The target is the bacterial enzyme cyclic pyranopterin monophosphate synthase.

Target sequence: MQKLTHINNDGEAEMVDVSSKPQSHRTATATSEVKLTPETVKAITESTIKKGDVLSTARIAGIQAAKKCSELIPLCHLLPISKVSVTFSVREDSIKITAFCKTIAQTGVEMEALTGASIAALTIYDMCKSIDKGIEISCTKLIKKTGGTKKLRDSQ

Starting nanobody, numbered sequentially along the chain: QVQLVESGGGSVQAGGSLRLSCAASGSLDEIQIMGWFRQAPGKEREGVAALDVIFGDTYYADSVKGRFTVSLDNAKNTVYLQMNSLKPEDTALYYCAAGRYTGVHVSLDAKWDYWGQGTQVTVSA

Backbone model:
Amino acid sequence: MQKLTHINNDGEAEMVDVSSKPQSHRTATATSEVKLTPETVKAITESTIKKGDVLSTARIAGIQAAKKCSELIPLCHLLPISKVSVTFSVREDSIKITAFCKTIAQTGVEMEALTGASIAALTIYDMCKSIDKGIEISCTKLIKKTGGTKKLRDSQ
Amino acid sequence: QVQLVESGGGSVQAGGSLRLSCAASGSLDEIQIMGWFRQAPGKEREGVAALDVIFGDTYYADSVKGRFTVSLDNAKNTVYLQMNSLKPEDTALYYCAAGRYTGVHVSLDAKWDYWGQGTQVTVSA
């Protein structure tokens, strides 16, 4: 039977002990999507929303959130983040978000990437909610990660 | 370090087709966008097509829309450029390029960090 990694044998929340794991290069990529009206997407791209540049603000918010992930997600380890990138793909009726994180550490950075994508999405939501009543954040997911044990490509 | 190796160039008569291949290797975990550029003699390098490897979105220069198709074989880490209805003005040295996650907009105007050596395409009248 598989065990939940953050629950001890007494059924209580527990931070995973990683002290025996070697440090390694680790990356993670997460995505999210903010569904908007085409008019709202146009307003974002033309920078006509009163709160300033929506995408620049969301990018910085996502980067900051990824670096603060352990303050938000209680059982996540504090990691020395080497790089965070947040980028956007503009569709007719959505903004797609990619968050990429990199570290040299004893555990992975997938939660940092997911947190970055999520907060970038929430920032777009907040900045556009006065002009778009139907905003939906969807499809927040991890799409790839690397690290832990370094192996030849065909052994993954 | 990322290596890009182009292949598939050659000579063809106007109206013909060619498919270019770009095999990517090395540290690919940071790559967000792959693309094709070309440079004719005496002209500046110009963007031809690009593909967002995360979402699959494609971008094309107006001069090639409807004639060229960019695609990805993710299993082989290979990007293709299918070039149909070729014209003499498509004659150029074609380069594969790749861009990392850098906080830039995903498009032909992205920041391109890695470049191949190029493959020649010659279209005769």
């Amino acid at each position: 039977m598989q065990k939940l990694t953050h629950i001890n044998n007494d059924g209580e929340a527990e931070m995973v002990d990683v002290s025996s794991k070697p440090q390694s290069h680790r990356t993670a990529t997460a995505t999210s999507e903010v569904k908007l009206t085409p008019e709202t997407v146009k307003a974002i791209t033309e920078s006509t929303i009163k709160k300033g540049d929506v995408l620049s603000t969301a990018r910085i918010a996502g980067i900051q959130a990824a670096k603060k992930c352990s303050e938000l997600i209680p059982l996540c380890h504090l990691l020395p983040i080497s790089k965070v990138s947040v980028t956007f793909s503009v569709r007719e009726d959505s903004i797609k978000i990619t968050a990429f994180c990199k570290t040299i550490a004893q555990t992975g950075v997938e939660m940092e990437a997911l947190t970055g994508a999520s907060i970038a999405a929430l920032t777009i939501y907040d900045m556009c909610k006065s002009i778009d009543k139907g905003i939906e954040i969807s499809c927040t997911k991890l799409i790839k990660k690397t690290g832990g044990t370094k192996k030849l490509r065909d052994s993954q | 370090q990322v290596q890009l190796v182009e292949s598939g160039g050659g000579s063809v008569q106007a109206g013909g087709s060619l498919r270019l291949s770009c095999a990517a290797s090395g540290s690919l975990d940071e790559i967000q966008i792959m693309g094709w550029f070309r440079q004719a003699p005496g002209k500046e390098r110009e963007g031809v097509a690009a593909l967002d490897v995360i979402f699959g979105d494609t971008y094309y220069a107006d001069s090639v829309k409807g004639r060229f198709t960019v695609s990805l074989d993710n299993a082989k880490n290979t990007v293709y450029l299918q070039m149909n209805s070729l014209k003499p003005e498509d004659t150029a040295l074609y380069y594969c390029a790749a861009g990392r996650y850098t906080g830039v907009h995903v498009s032909l105007d992205a920041k391109w960090d890695y470049w191949g050596q190029g493959t020649q395409v010659t279209v005769s009248a």

The complexes described here are models, and every binding outcome is a prediction drawn from them rather than a measurement.

The first mutant of the nanobody is Asp52Phe/Asp57Tyr/Tyr101Asn. In CDR2, Asp52 grazes target Ser89, while Asp57 hydrogen bonds to that serine and forms a salt bridge with target Arg91. In CDR3, Tyr101 packs against target Thr98 and Phe100, and its backbone hydrogen bonds to Ser85. The mutant ranks far lower than the starting design, and no reliable complex emerges. Giving up both a salt bridge and aromatic packing may be too costly.

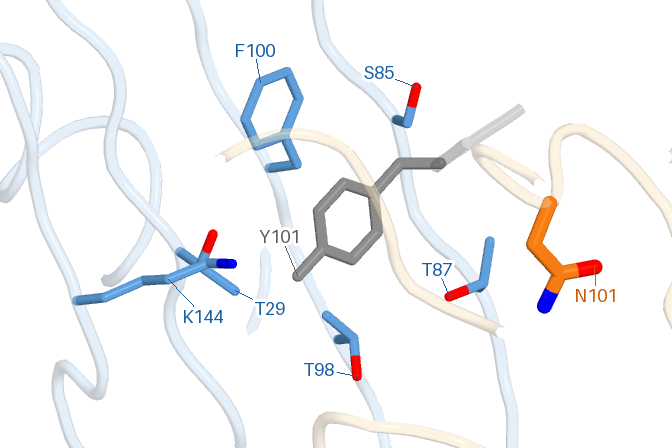
Tyr101Asn near target Ser85, Thr98 and Phe100, laid onto the earlier pose, with the old side chain gray, the new one orange and target residues blue. Dashes in these pictures mark polar contacts in a single prediction; some don't hold up in repeat predictions, and the text doesn't count them.

Phe55His/Asp57Glu/Thr102Ile also derives from the starting design. Phe55, in CDR2, rests against target Thr31, Ser89 and Lys96, Asp57 pairs with target Arg91, and Thr102 in CDR3 brushes target Thr87. This mutant ranks far lower, with no convincing pose. The more polar histidine may replace phenylalanine poorly, although any of the mutations could be responsible.

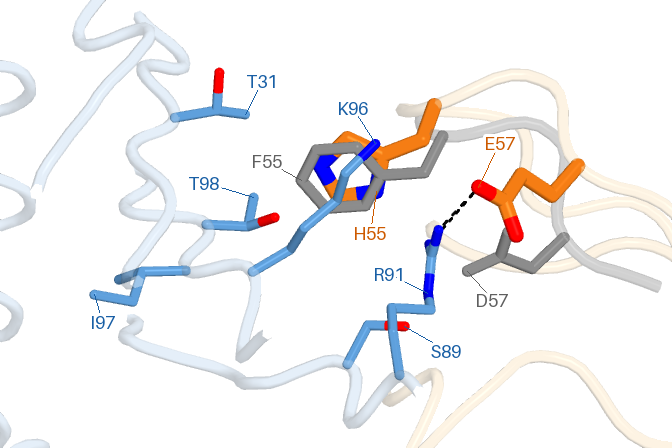
Phe55His/Asp57Glu beside target Thr31, Ser89, Arg91 and Lys96.

Next comes Asp52Glu/Arg100Glu/Tyr101Asp. Asp52 barely reaches the target, Arg100 in CDR3 lies close to the like charge of target Lys83, and Tyr101 covers target Thr98 and Phe100. The mutant ranks higher and becomes the best design so far. In a shifted pose, Glu100 forms a salt bridge with target Lys83 and Asp101 forms one with target Arg59, while Glu52 makes no lasting contact. Turning repulsion into attraction probably helps on this basic surface.

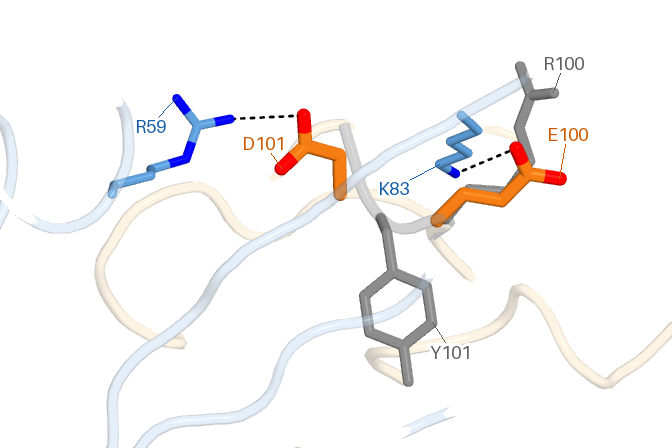
Arg100Glu/Tyr101Asp with target Lys83 and Arg59, the old binder laid onto the new pose.

Ile54Ala shortens a CDR2 side chain that now lightly touches target Thr29, Thr31 and Thr98. It ranks lower than the best design so far. Alanine makes only glancing contacts, the pose moves, and binder Phe55 loses its packing on target Ser89. The bulk of isoleucine may help seat the loop.

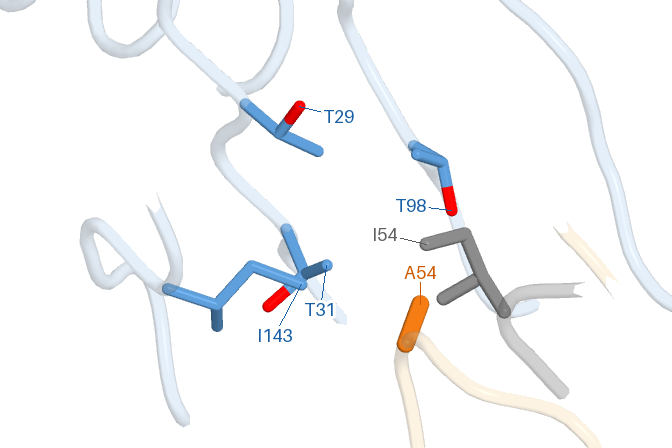
Ile54Ala near target Thr29, Thr31, Thr98 and Ile143.

Asp29Gly/Ile54Arg/Val104Phe alters all three CDRs. Asp29 in CDR1 forms a salt bridge with target Lys144 and a hydrogen bond with Thr146, and Ile54 skims the target's threonines. Val104 in CDR3 packs on target Leu55 and makes a backbone-to-backbone hydrogen bond with Phe88. The result ranks far lower, and the binder finds no dependable placement. The lost salt bridge, added positive charge and bulky ring are all plausible causes.

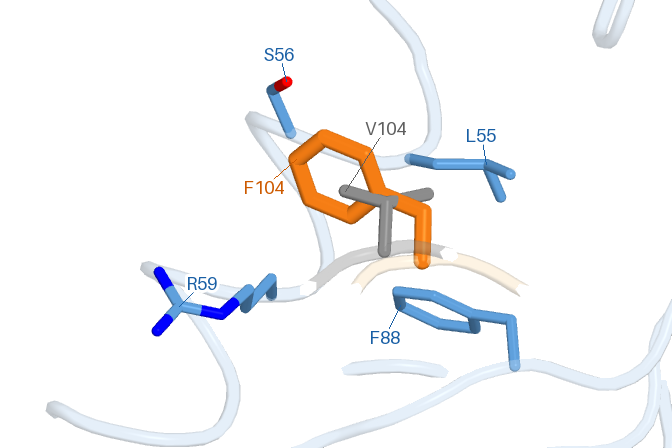
Val104Phe among target Leu55, Ser56, Arg59 and Phe88.

In Val53Thr/His105Val/Ala110Pro, Val53 in CDR2 and Ala110 in CDR3 have no stable target contact, and His105 in CDR3 only grazes target Leu55. The mutant ranks about the same, so it is not kept. The pose shifts and Thr53 gains a backbone hydrogen bond to target Arg153, but binder Glu30 loses its salt bridge to target Lys102. Gains and losses may cancel.

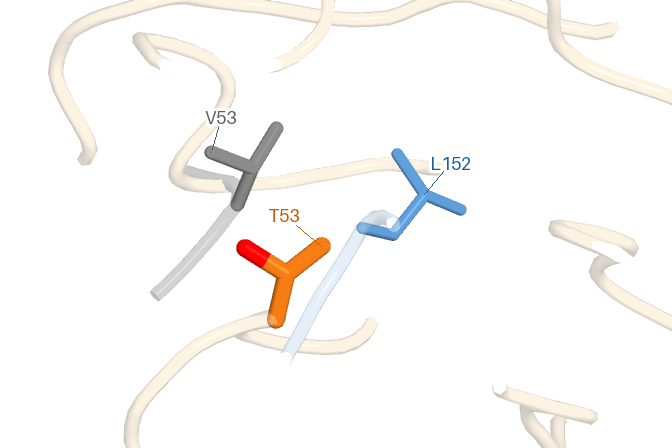
Val53Thr beside target Leu152.

Asp29Thr/Gln32Ile/Asp57Glu replaces the salt-bridge partners of target Lys144 and Arg91, along with Gln32 in CDR1, which hydrogen bonds to target Ser85. It ranks lower. Thr29 keeps only faint contacts, Ile32 packs on target Thr87, and Glu57 preserves the bonds to target Ser89 and Arg91. The new packing apparently does not make up for what is lost, which includes the contact of binder Phe55 with target Ser89.

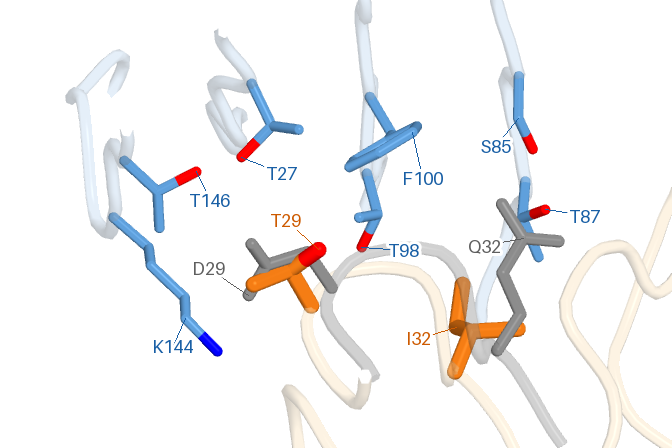
Asp29Thr/Gln32Ile near target Thr27, Ser85, Thr87, Lys144 and Thr146.

In Glu30Arg/Ile54Pro/Gly103Tyr, the original Glu30 in CDR1 pairs with target Lys83 and Lys102, Ile54 skims the threonines, and Gly103 in CDR3 lies lightly against target Arg59, Val86 and Thr87. The mutant ranks far lower and yields no trustworthy pose. Arginine would face lysines, proline restricts the backbone, and tyrosine needs much more room than glycine, so several explanations are possible.

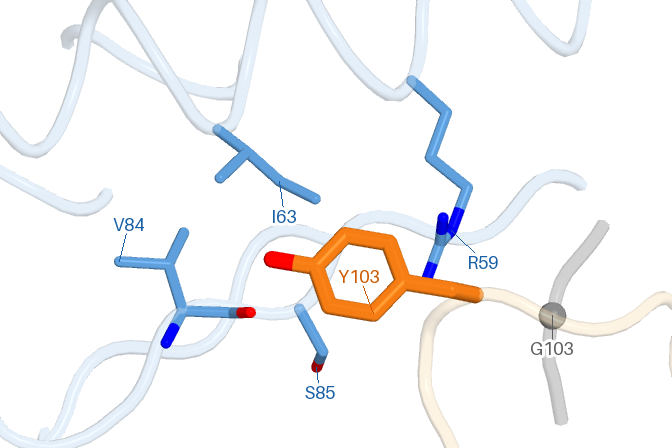
Gly103Tyr near target Arg59, Ile63, Val84 and Ser85, laid onto the earlier pose.

Gln32Asn removes a methylene from the side chain that hydrogen bonds to target Ser85. This mutant ranks higher and is carried forward. Asn32 drops that bond and merely brushes target Phe100. Elsewhere, binder Ile54 packs on target Thr98, Asp57 packs on target Ser89, and Glu100 gains a salt bridge to target Lys102, although Glu30 loses its bridge to target Lys83. The benefit seems indirect, with the shorter amide perhaps letting other residues settle.

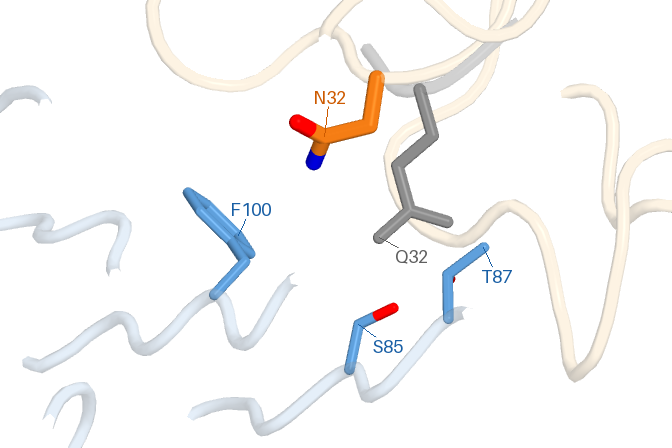
Gln32Asn near target Ser85, Thr87 and Phe100.

Val104Ile enlarges the CDR3 residue that now packs against target Leu55, Arg59 and Phe88. The ranking is essentially unchanged, and valine stays. Isoleucine keeps those contacts and the backbone bond to target Phe88, and also reaches Ser56. The site appears to have room for the extra carbon without rewarding it.

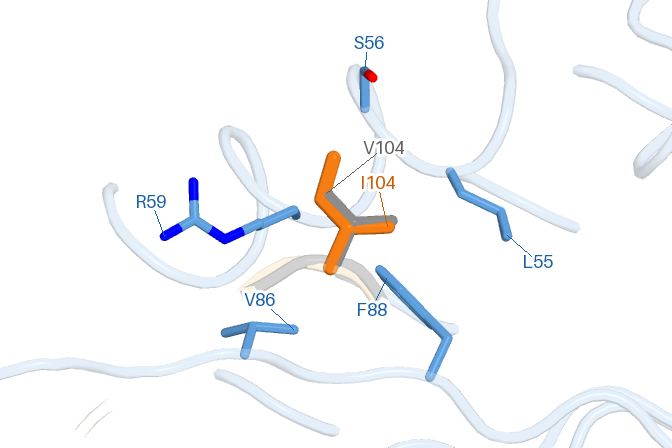
Val104Ile among target Leu55, Ser56, Arg59 and Phe88.

Phe55Asp puts an acid in place of the ring that lies on target Thr31, Ser89 and Lys96, at a position whose backbone bonds to target Arg91. It ranks far lower, and no credible complex forms. Despite the positive charges nearby, this spot seems to need a broad nonpolar face. A lysine offers a hydrocarbon stem for packing as well as a charged tip.

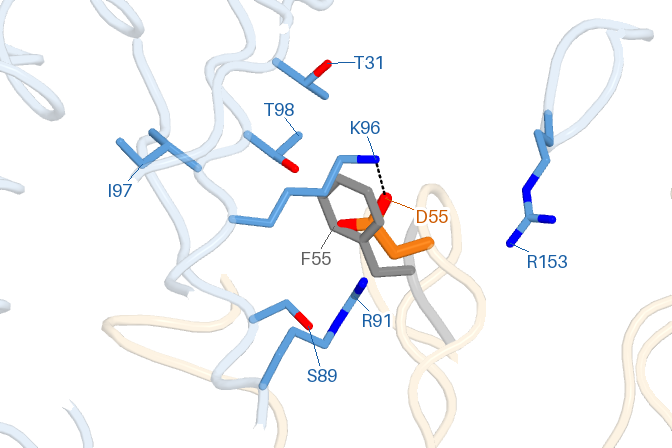
Phe55Asp near target Thr31, Ser89, Arg91 and Lys96.

Glu30Met/Val104Ile/His105Ile comes next. Glu30 packs on target Phe100 and pairs with Lys102, Val104 sits against target Leu55, Arg59 and Phe88, and His105 grazes target Thr87 and Phe88. Ranking higher, this mutant becomes the best design so far. Met30 packs on target Phe100 and Lys102 without a salt bridge, Ile104 adds target Ser56, and Ile105 packs on target Leu55. The backbone of Gly103 also bonds to target Arg59. Since Val104Ile alone changed little, nonpolar packing at 30 or 105, or the combination, probably accounts for the gain.

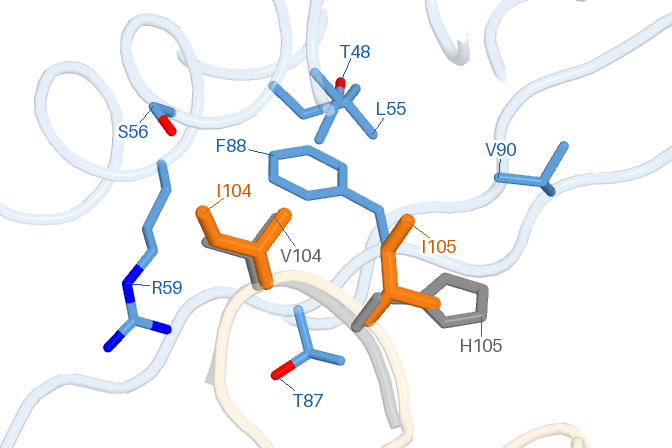
Val104Ile/His105Ile with target Leu55, Ser56, Arg59, Thr87 and Phe88.

Met30Glu/Ile104Val/Ser107Thr reverses two of those mutations, at residues that pack on target Phe100 and Lys102 and on the patch around Leu55. It also changes Ser107 in CDR3, which has no steady contact. The mutant ranks lower. Glu30 regains salt bridges to target Lys83 and Lys102, Val104 no longer packs on target Ser56 or Arg59, and Thr107 stays clear of the target. Restoring salt bridges is evidently not enough, and packing may matter more here.

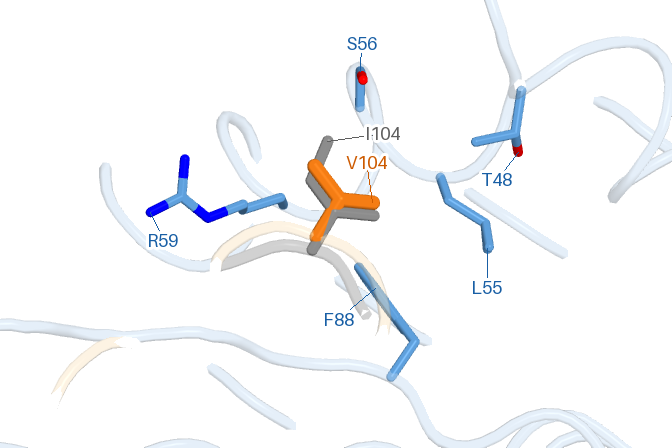
Ile104Val beside target Leu55, Ser56, Arg59 and Phe88.

Phe55Ile/Gly103Met/Ile104Met changes the ring on target Thr31, Ser89 and Lys96, the glycine whose backbone bonds to target Arg59 and Thr87, and the isoleucine against target Leu55 and Phe88. It ranks far lower. Met104 keeps its predecessor's contacts, but Ile55 packs only on target Lys96 and Met103 loses the backbone bonds. The salt bridges from binder Glu100 to target Lys102 and from Asp101 to target Arg59 vanish too. Positions 55 and 103 are therefore the likelier causes.

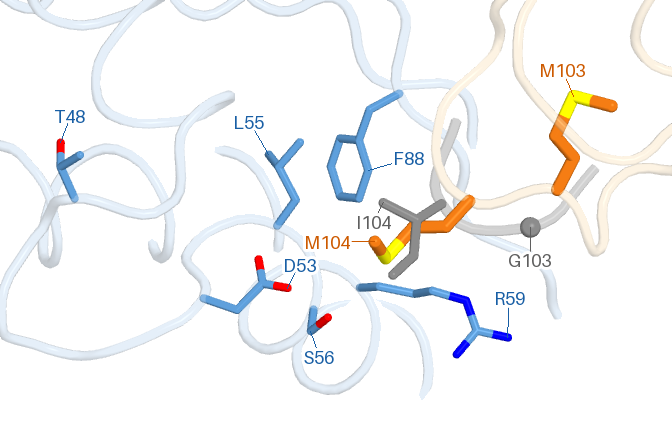
Gly103Met/Ile104Met near target Leu55, Ser56, Arg59 and Phe88.

Trp112Tyr swaps an aromatic CDR3 residue that makes no persistent contact with the target. The mutant ranks far lower. Tyrosine makes none either, so direct contacts do not explain the result. Binder Glu100, Asp101 and Ile54 all lose interactions, which suggests that the tryptophan supports the loop from within the nanobody.

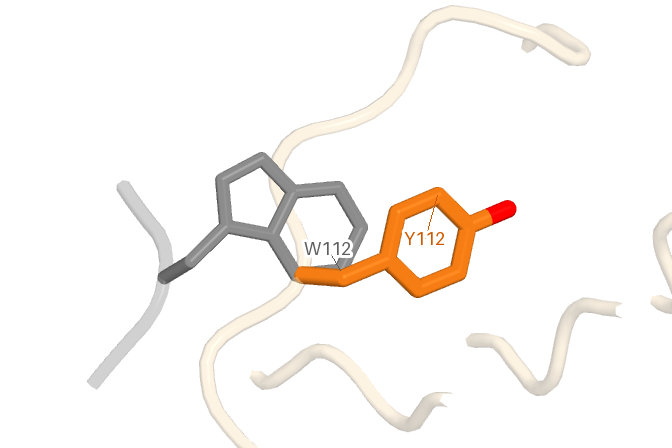
Trp112Tyr, with no target residue close enough to be drawn.

In Asp57Glu/Thr102Asn/Gly103Thr, Asp57 starts out bonded to target Ser89 and Arg91, Thr102 packs on target Thr87, and the Gly103 backbone bonds to target Arg59 and Thr87. This mutant ranks far lower. In an altered pose, Glu57 keeps the salt bridge but leaves the serine, Asn102 loses touch with the target, and Thr103 only grazes target Thr87. Both loops seem to depend on a close fit.

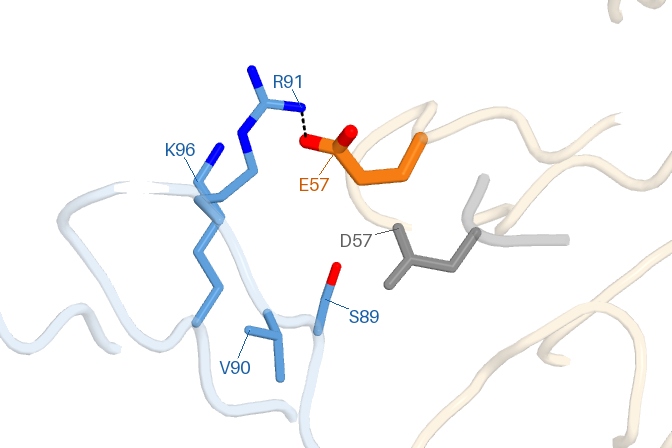
Asp57Glu beside target Ser89, Arg91 and Lys96.

Asp29Thr/Ile54Leu/Gly103Leu replaces an aspartate now hydrogen bonded to target Thr27 and Thr146, an isoleucine packed on target Thr29, Thr98 and Ile143, and the same glycine. It ranks far lower, without a reliable pose. Every side chain tried at 103 has accompanied a large drop, which points to crowding, though none was tested alone.

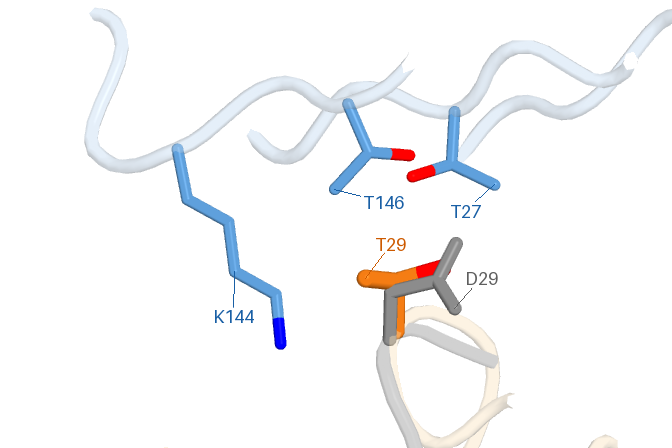
Asp29Thr near target Thr27, Lys144 and Thr146, laid onto the earlier pose.

Asp29Thr/Thr102Pro/Ile105Val changes that aspartate together with Thr102, which packs on target Thr87, and Ile105, which packs on target Leu55. The mutant ranks higher and is adopted. Thr29 hydrogen bonds to target Thr27 and packs on Lys145, Pro102 stays on target Thr87, and Val105 packs on target Phe88. Binder Ile31 gains a backbone bond to target Lys144, and Met34 meets target Leu152, while Gly103 loses its bond to target Arg59. Proline may stiffen CDR3 in a useful shape, but no mutation is isolated. Asp29Thr also appeared in lower-ranking mutants, so its companions probably matter.

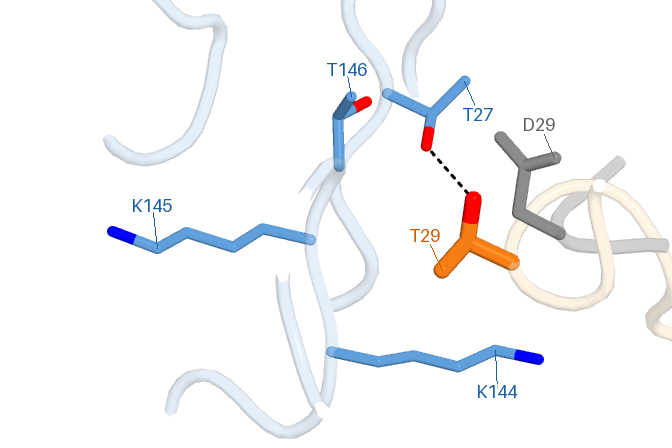
Asp29Thr with target Thr27, Lys144, Lys145 and Thr146.

This last mutant is the best design overall. It ranks far higher than the start, has a confidently predicted interface, and carries Asp29Thr/Glu30Met/Gln32Asn/Asp52Glu/Arg100Glu/Tyr101Asp/Thr102Pro/Val104Ile/His105Val.

Final sequence: QVQLVESGGGSVQAGGSLRLSCAASGSLTMINIMGWFRQAPGKEREGVAALEVIFGDTYYADSVKGRFTVSLDNAKNTVYLQMNSLKPEDTALYYCAAGEDPGIVVSLDAKWDYWGQGTQVTVSA

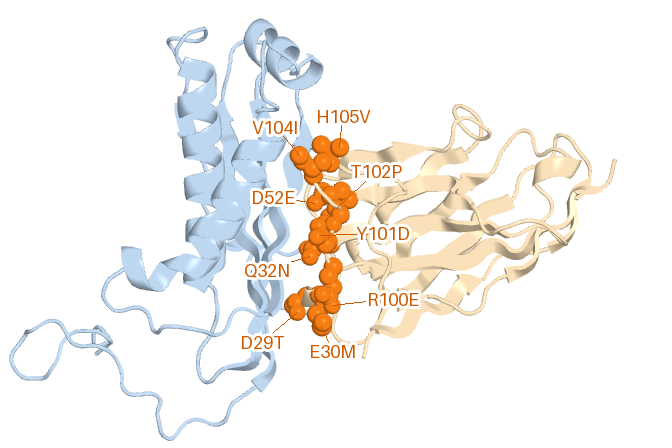
The final complex, with the target pale blue, the binder pale orange and side chains that differ from the start as orange spheres.

The predictions favor a binder that lays CDR3 along the target strand containing Thr87 and Phe88. That means acidic residues at binder positions 100 and 101, near target Lys83 and Lys102, followed by proline or threonine at 102 and glycine at 103. Branched nonpolar residues suit 104 and 105, against target Leu55 and Phe88. In CDR2, the models favor Ile54 by target Ile143, the Phe55 ring on target Thr31, Ser89 and Lys96, and Asp57 reaching target Ser89 and Arg91. CDR1 does well with the short amide at 32 and accepts methionine at 30. In the final model, CDR1, CDR2 and the framework also enclose the target loop around Leu152 and Arg153, although the framework contacts were never varied.

The predictions argue against positive charge facing the target's lysines, shrinking Ile54, and replacing Phe55 or the apparently supporting Trp112. Less certainly, since these changes always came with others, they also disfavor lengthening Asp57 or adding a side chain at 103.